Nanobody substitutions against an ABM domain protein

The binder covers a mostly helical patch, edged by loops, on an ABM domain-containing protein from Actinomycetes. This surface mixes charged and polar side chains with exposed prolines. All structures and binding outcomes here are predicted by computation, and none comes from an assay.

Target: MITEHALLTVLPGREAEFETAFGQARAIIAAMPGFRELTLSRSIEAPGTYLLLVGWDRLEDHTVGFRQSPEYQRWKALLHHFYDPFPDVTHFRRVY

Starting nanobody: DVQLVESGGGLVHPGGSLRLSCAASGRTSSLVWMGWFRQAPGKDREFVAAIMWSDGGTYYADSVQGRFTISRDNDKNSVYLQMNSLKPEDTAVYYCAARDPSITVSPGDYASYWGRGTQVTVSS

Predicted complex (target, then binder):
Amino acid sequence: MITEHALLTVLPGREAEFETAFGQARAIIAAMPGFRELTLSRSIEAPGTYLLLVGWDRLEDHTVGFRQSPEYQRWKALLHHFYDPFPDVTHFRRVY
Amino acid sequence: DVQLVESGGGLVHPGGSLRLSCAASGRTSSLVWMGWFRQAPGKDREFVAAIMWSDGGTYYADSVQGRFTISRDNDKNSVYLQMNSLKPEDTAVYYCAARDPSITVSPGDYASYWGRGTQVTVSS
């Protein structure tokens, strides 16, 4: 299982709006081939920052399958305008 | 099963226009979108445009936004791609594709059905 990781810096004052939009976006990504699980967590120390973790069967299910899909365009339309700066997305393979 | 047949490709000068058609046959009721992808020689296949089956929402790759328009015929299972202001960079094989969530796909894939493709060539 591959873990997609991003720290999301949300525009100040738009956190509640973002969380509502994310509720809609969850259903889109959850229907993608190879999707396993997702958590979104809000930082305690920096409440405008969120930790996104997404589990995928294979790296390609995220980097090719989702990223090249029409569903990704819907995801972008719902969420990308909330970020400043845009997040760096990285991937991890589970060891333990 | 669903079959997708593309038509409308051809040779055109820069700045010209083409209209691609994709006819879908078979069981189309469970599709979630139909759309267009393209692949230039030696490059990866890339998203171009899609239309959502339930609400008609349309989406475009950044590289074609404002130049290409996807549409659906309400009375037919056909999807069209109007391509305006064509550039040499738009030269590729264009594939129609559709997704049915009940169909399992290979890792890294995002569509359940693919057409055979139609060539678009924009010569300078």

Numbering is sequential along each chain, not by an antibody scheme. Substitutions are always in the binder, and the residues they contact are the target's. Each mutant is compared with the baseline, the best design so far, and replaces it only by coming out ahead.

Mutant 1. M52F replaces a CDR2 methionine lying against the target's Pro70 and Arg74. Y110F replaces a CDR3 tyrosine that touches Gly65, Gln68 and Ser69 and hydrogen-bonds to Gln68. The calculation favors the pair, which becomes the baseline. Phe52 adds contact with Glu71, Phe110 loses the hydrogen bond but reaches Pro70, and the binder's Asp55 gains a salt bridge to Arg74. Aromatic packing around the proline may explain the gain.

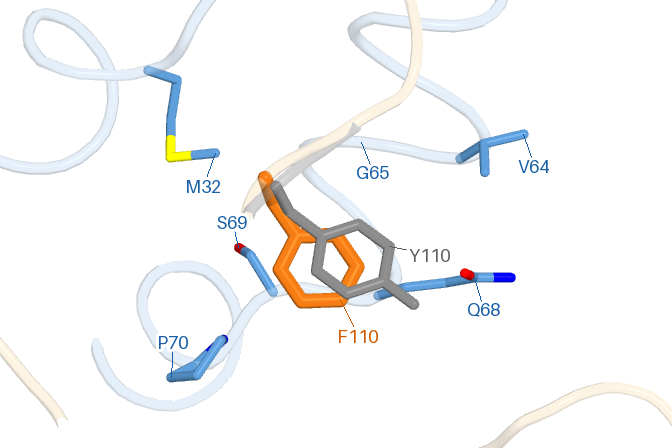
Y110F near the target's Gln68, Ser69 and Pro70, with the old side chain gray, the new one orange and target residues blue. These views use one predicted model apiece and draw its polar contacts as dashes; the discussion ignores those that don't recur across predictions.

Mutant 2. Y59K removes a CDR2 ring resting on Gln73, Arg74 and Ala77, while R99K and V105R change two CDR3 residues touching Pro33. The mutant comes out far behind in the prediction. No reliable binding arrangement emerges; a lysine beside the positive Arg74 is one possible cause.

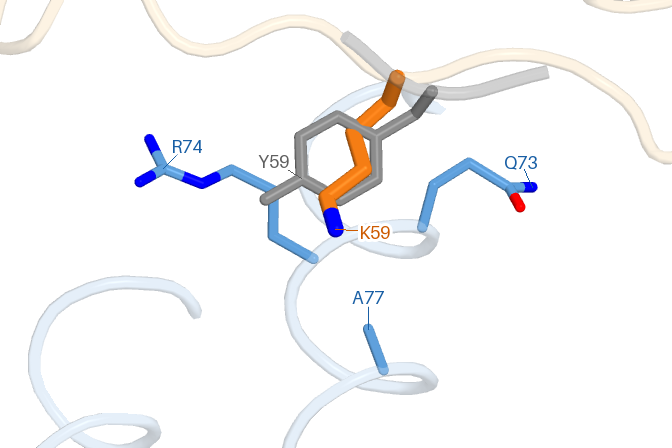
Y59K beside the target's Gln73, Arg74 and Ala77.

Mutant 3. V32R alters a CDR1 valine grazing Glu71, R99L an arginine against Pro33, and F110S the ring spanning Gly65, Gln68, Ser69 and Pro70. The set is disfavored by the calculation. Arg32 forms a salt bridge with Glu71 and Ser110 hydrogen-bonds to the Gly65 backbone, but Leu99 leaves Pro33, and both position 110 and the binder's Phe37 lose Pro70. The lost packing probably outweighs the new polar contacts.

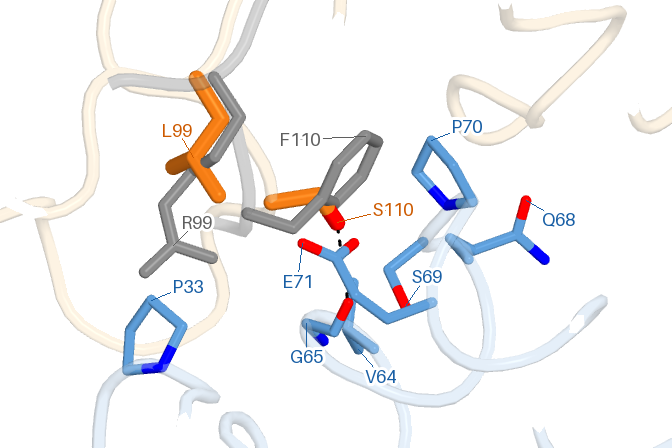
F110S and R99L with the target's Pro33, Gly65, Pro70 and Glu71.

Mutant 4. Y59N shortens the side chain on Gln73, Arg74 and Ala77. P107G removes a CDR3 proline against Arg58, and G108Q replaces a glycine whose backbone hydrogen-bonds to Asp61 and Gly65. Together they are predicted to be highly damaging. The complex cannot be modelled with confidence, perhaps because moving a proline and a glycine out of these positions reshapes the loop.

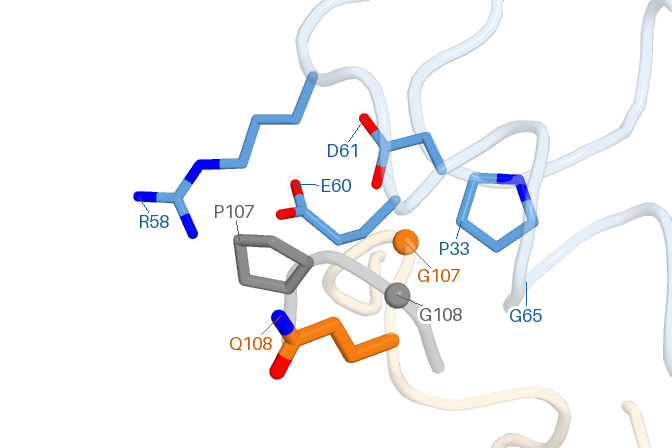
P107G and G108Q near the target's Arg58, Asp61 and Gly65.

Mutant 5. F52L and F110D remove two rings touching Pro70, and G108Y enlarges the glycine bonded to Asp61 and Gly65. The calculation strongly disfavors this mutant. Its placement is uncertain, but lost aromatic packing and crowding against the target helix are both plausible causes.

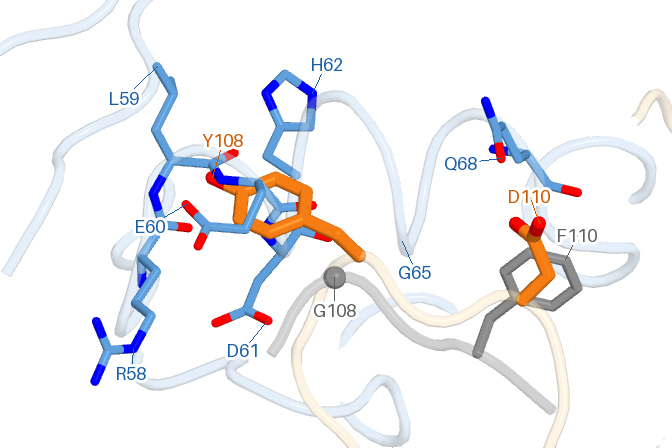
F110D and G108Y laid onto the baseline pose, near the target's Asp61, Gly65 and Gln68.

Mutant 6. Y59D puts an acid in place of the ring on Gln73, Arg74 and Ala77, and G108L adds bulk where the backbone meets Asp61 and Gly65. The pair is predicted to destabilize the complex severely, and no dependable pose appears. Aspartate could complement Arg74, but any such benefit seems too small to offset the missing ring or glycine.

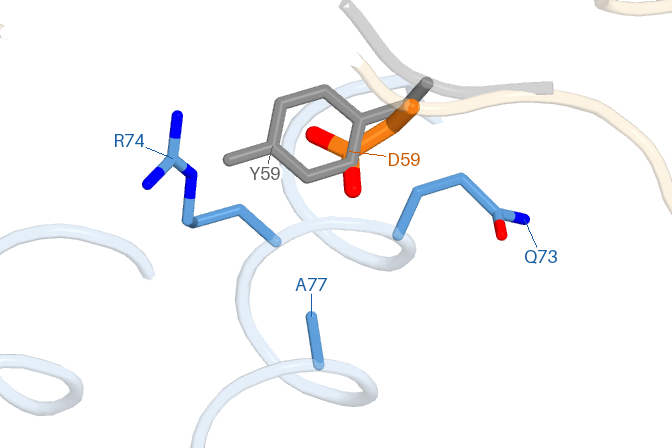
Y59D with the target's Gln73, Arg74 and Ala77.

Mutant 7. D55N neutralizes the aspartate paired with Arg74, and P107I replaces the proline on Arg58. The prediction puts this mutant far behind. It finds no settled position, possibly because asparagine cannot form the salt bridge or because isoleucine frees a backbone that proline restrained.

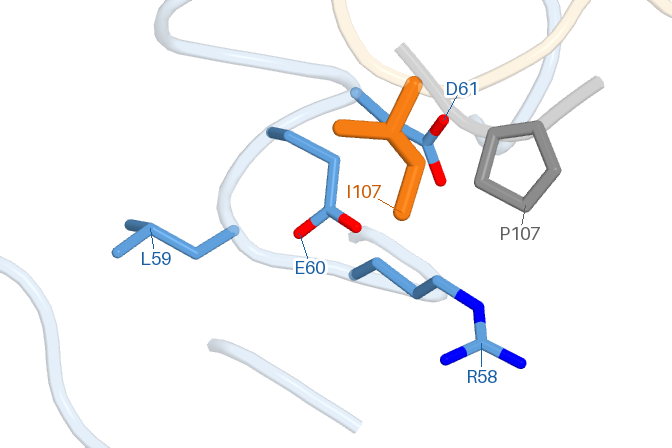
P107I laid onto the baseline pose, beside the target's Arg58, Glu60 and Asp61.

Mutant 8. A50L enlarges a CDR2 alanine touching Pro70, Y59D again removes the ring on Gln73, Arg74 and Ala77, and P107R replaces the proline on Arg58. The combination is heavily disfavored by the calculation. With no trustworthy pose, crowding at Pro70 is only one candidate explanation alongside the lost tyrosine and proline.

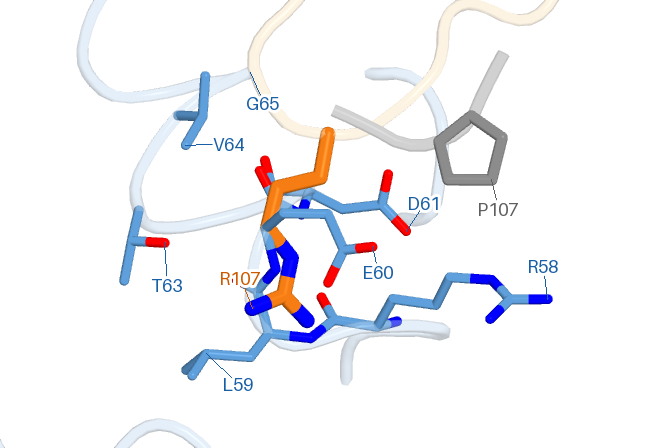
P107R laid onto the baseline pose, near the target's Arg58, Glu60 and Asp61.

Mutant 9. V32L lengthens the valine grazing Glu71, W53L changes a tryptophan with no persistent target contact, and S54D replaces a serine just brushing Arg74. The set is predicted to be advantageous and becomes the baseline. Leu32 lies against Glu71, Leu53 still makes no steady contact, and Asp54 joins the binder's Asp55 in pairing with Arg74. Added charge complementarity and packing probably help, though their shares cannot be separated. The modelled CDR3 contacts also change, with Pro107 now reaching Glu60 and Asp61.

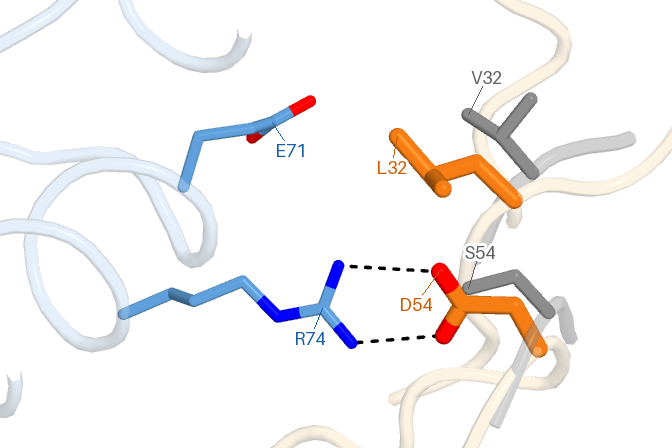
V32L and S54D with the target's Glu71 and Arg74.

Mutant 10. W33Y changes a CDR1 tryptophan that covers Pro70 and Glu71 and hydrogen-bonds to Glu71, while D55W removes an acid paired with Arg74. The mutant falls far behind in the prediction. No convincing pose results; tyrosine may not reproduce the indole's geometry, and tryptophan cannot supply the lost charge.

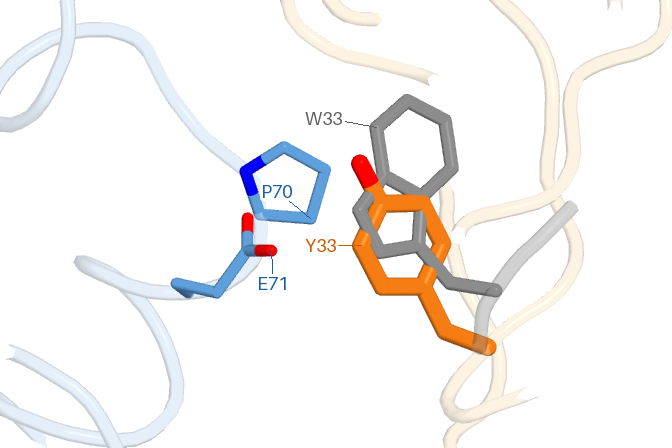
W33Y beside the target's Pro70 and Glu71.

Mutant 11. G108M replaces a glycine that now only skims Val64, and F110N replaces the ring on Val64, Gln68 and Ser69. These substitutions are predicted to be very damaging. Met108 reaches Glu60 and Val64, Asn110 hydrogen-bonds to the Gly65 backbone, and the binder's Arg99 pairs with Glu71. However, the ring's packing disappears and the binder's Pro107 loses Glu60, which may matter more.

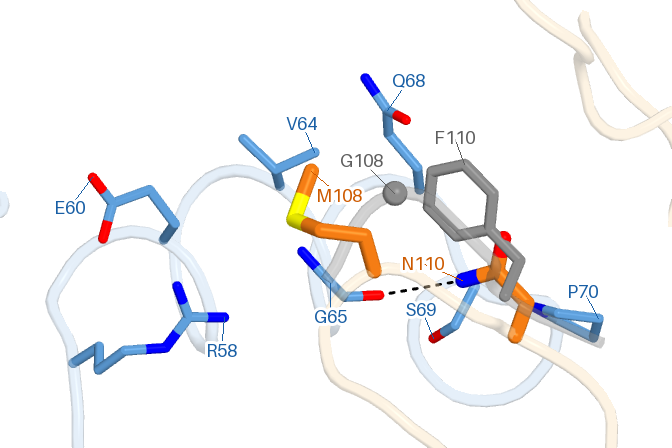
F110N and G108M near the target's Glu60, Val64, Gly65 and Gln68.

Mutant 12. F52Y adds a hydroxyl to the ring on Pro70, Glu71 and Arg74, and D54F replaces an acid paired with Arg74. The calculation strongly disfavors them. Tyr52 hydrogen-bonds to the Glu71 backbone, but Phe54 hardly reaches Arg74, and the binder's Leu32 and Pro107 lose contacts. The missing salt bridge probably contributes, despite some CDR3 contacts regained.

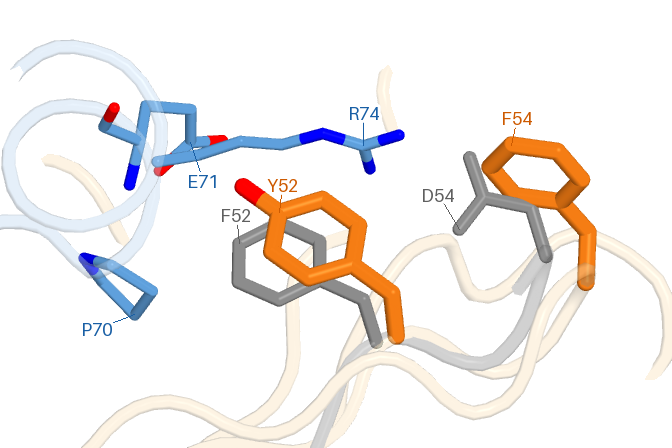
F52Y and D54F with the target's Pro70, Glu71 and Arg74.

Mutant 13. F52D removes the ring on Pro70, Glu71 and Arg74. Y59W enlarges the one on Gln73 and Arg74, and F110W the one on Val64, Gln68 and Ser69. A large destabilization of the complex is predicted. The binder shifts: both tryptophans find contacts and Asp52 pairs with Arg74, but Asp54 loses that pairing and positions 50 and 52 leave Pro70. The new salt bridge seems merely to replace another, at a cost in packing.

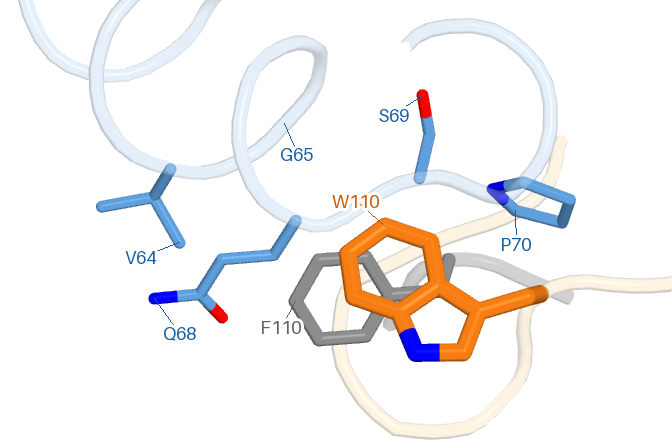
F110W near the target's Val64, Gln68, Ser69 and Pro70.

Mutant 14. R99Y changes an arginine now only grazing Pro33 and Glu71, and F110W enlarges the ring on Val64, Gln68 and Ser69. The pair comes out far behind in the prediction. Trp110 hydrogen-bonds to the backbone of Val64, Gly65 and Gln68, Tyr99 skims Glu71, and the binder's Leu32 loses Glu71. These contacts do not explain so large a drop.

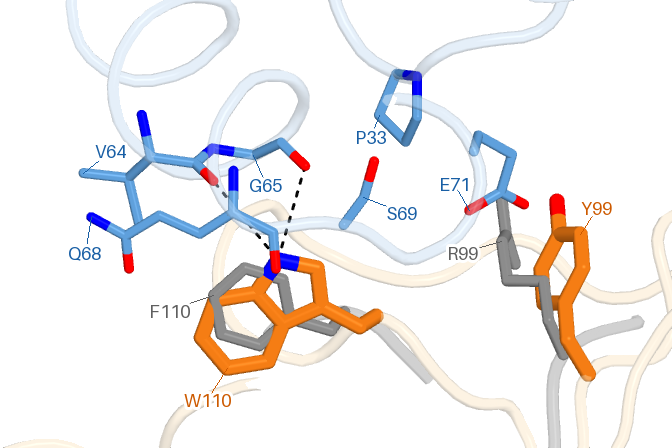
F110W and R99Y with the target's Pro33, Val64, Gln68 and Glu71.

Mutant 15. L32I moves the branch point of the leucine on Glu71, Y59L replaces the ring on Gln73 and Arg74, and F110Y restores the hydroxyl to the ring on Val64, Gln68 and Ser69. The set is predicted to be highly damaging, and its pose is unresolved. The starting design bound in the model with Tyr110, so suspicion falls more on the other two substitutions.

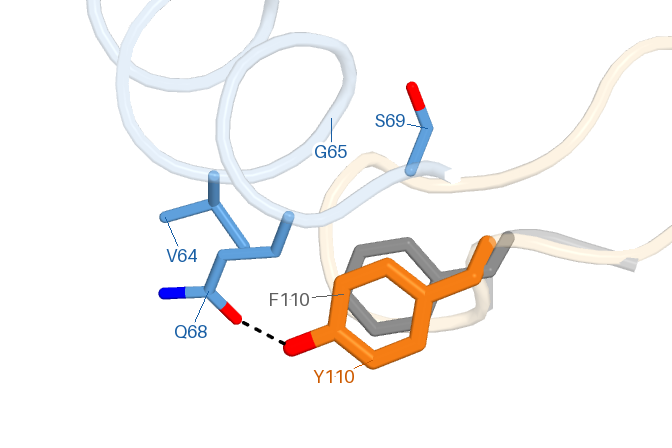
F110Y beside the target's Val64, Gly65, Gln68 and Ser69.

Mutant 16. L32F enlarges the leucine on Glu71, W33E replaces the tryptophan on Pro70 and Glu71, and D54N neutralizes a partner of Arg74. This mutant is sharply disfavored by the calculation. It has no credible placement, plausibly because an acid now faces Glu71 where a hydrogen-bond donor stood, and a salt bridge is removed too.

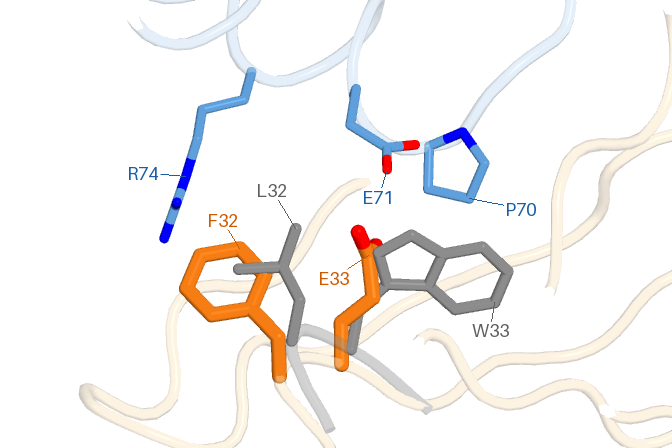
W33E and L32F laid onto the baseline pose, near the target's Pro70, Glu71 and Arg74.

Mutant 17. F52Y modifies the ring on Pro70, Glu71 and Arg74, and Y59E replaces the ring on Gln73 and Arg74. The prediction places the pair far behind. Glu59 forms a salt bridge with Arg74, but the binder's Asp54 loses its own, Tyr52 retains only Arg74, and Leu32 leaves Glu71. Another acid apparently competes for the arginine while packing declines.

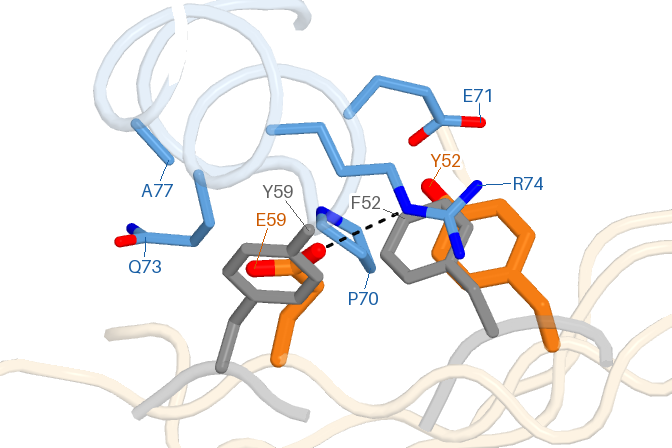
Y59E and F52Y with the target's Pro70, Glu71, Gln73 and Arg74.

Mutant 18. R99N shortens the arginine grazing Pro33 and Glu71, and F110D replaces the ring on Val64, Gln68 and Ser69. They are predicted to destabilize the complex greatly. No pose is well supported; losing a nonpolar surface while making CDR3 more negative near an acidic helix may be responsible.

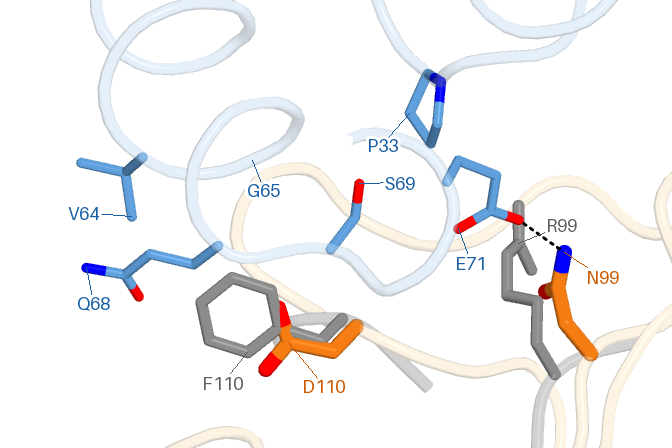
F110D and R99N near the target's Pro33, Val64, Gln68 and Glu71.

The best design is mutant 9, carrying V32L, M52F, W53L, S54D and Y110F. It comes out far ahead of the start in the prediction, and its modelled interface is moderately confident.

Final nanobody: DVQLVESGGGLVHPGGSLRLSCAASGRTSSLLWMGWFRQAPGKDREFVAAIFLDDGGTYYADSVQGRFTISRDNDKNSVYLQMNSLKPEDTAVYYCAARDPSITVSPGDFASYWGRGTQVTVSS

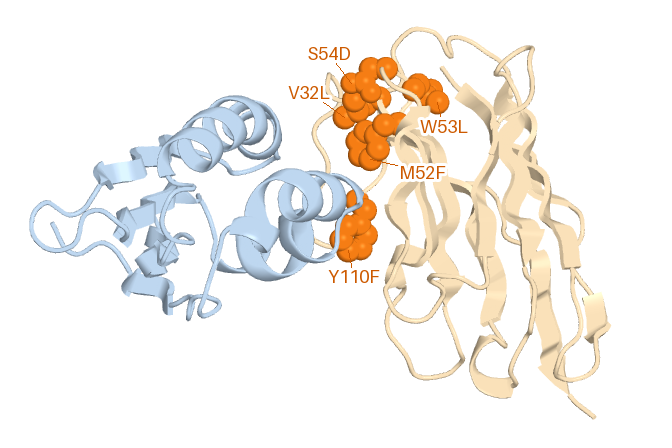
The whole final complex, with the target pale blue, the binder pale orange and the side chains that differ from the start as orange spheres.

The predictions favor a largely aromatic cradle for the target's Pro70, built from the binder's Trp33, Phe52, small Ala50 and framework Phe37 and Phe47. The target's Glu71 takes a hydrogen bond from Trp33 and packing from Leu32. Its Arg74 suits acids at binder positions 54 and 55, with Phe52 and Tyr59 alongside. In CDR3, the predictions favor Pro107 against the target's Arg58, Glu60 and Asp61, glycine at 108, and a phenyl ring at 110 over Val64, Gln68 and Ser69.

They argue against trading these rings for polar or charged side chains, enlarging binder positions 108 or 110, replacing Tyr59 or Pro107, and removing either aspartate. An added hydrogen bond or salt bridge is no assurance of better predicted binding. Since every mutant combines substitutions, these preferences are inferences from patterns, and no single position has been tested alone.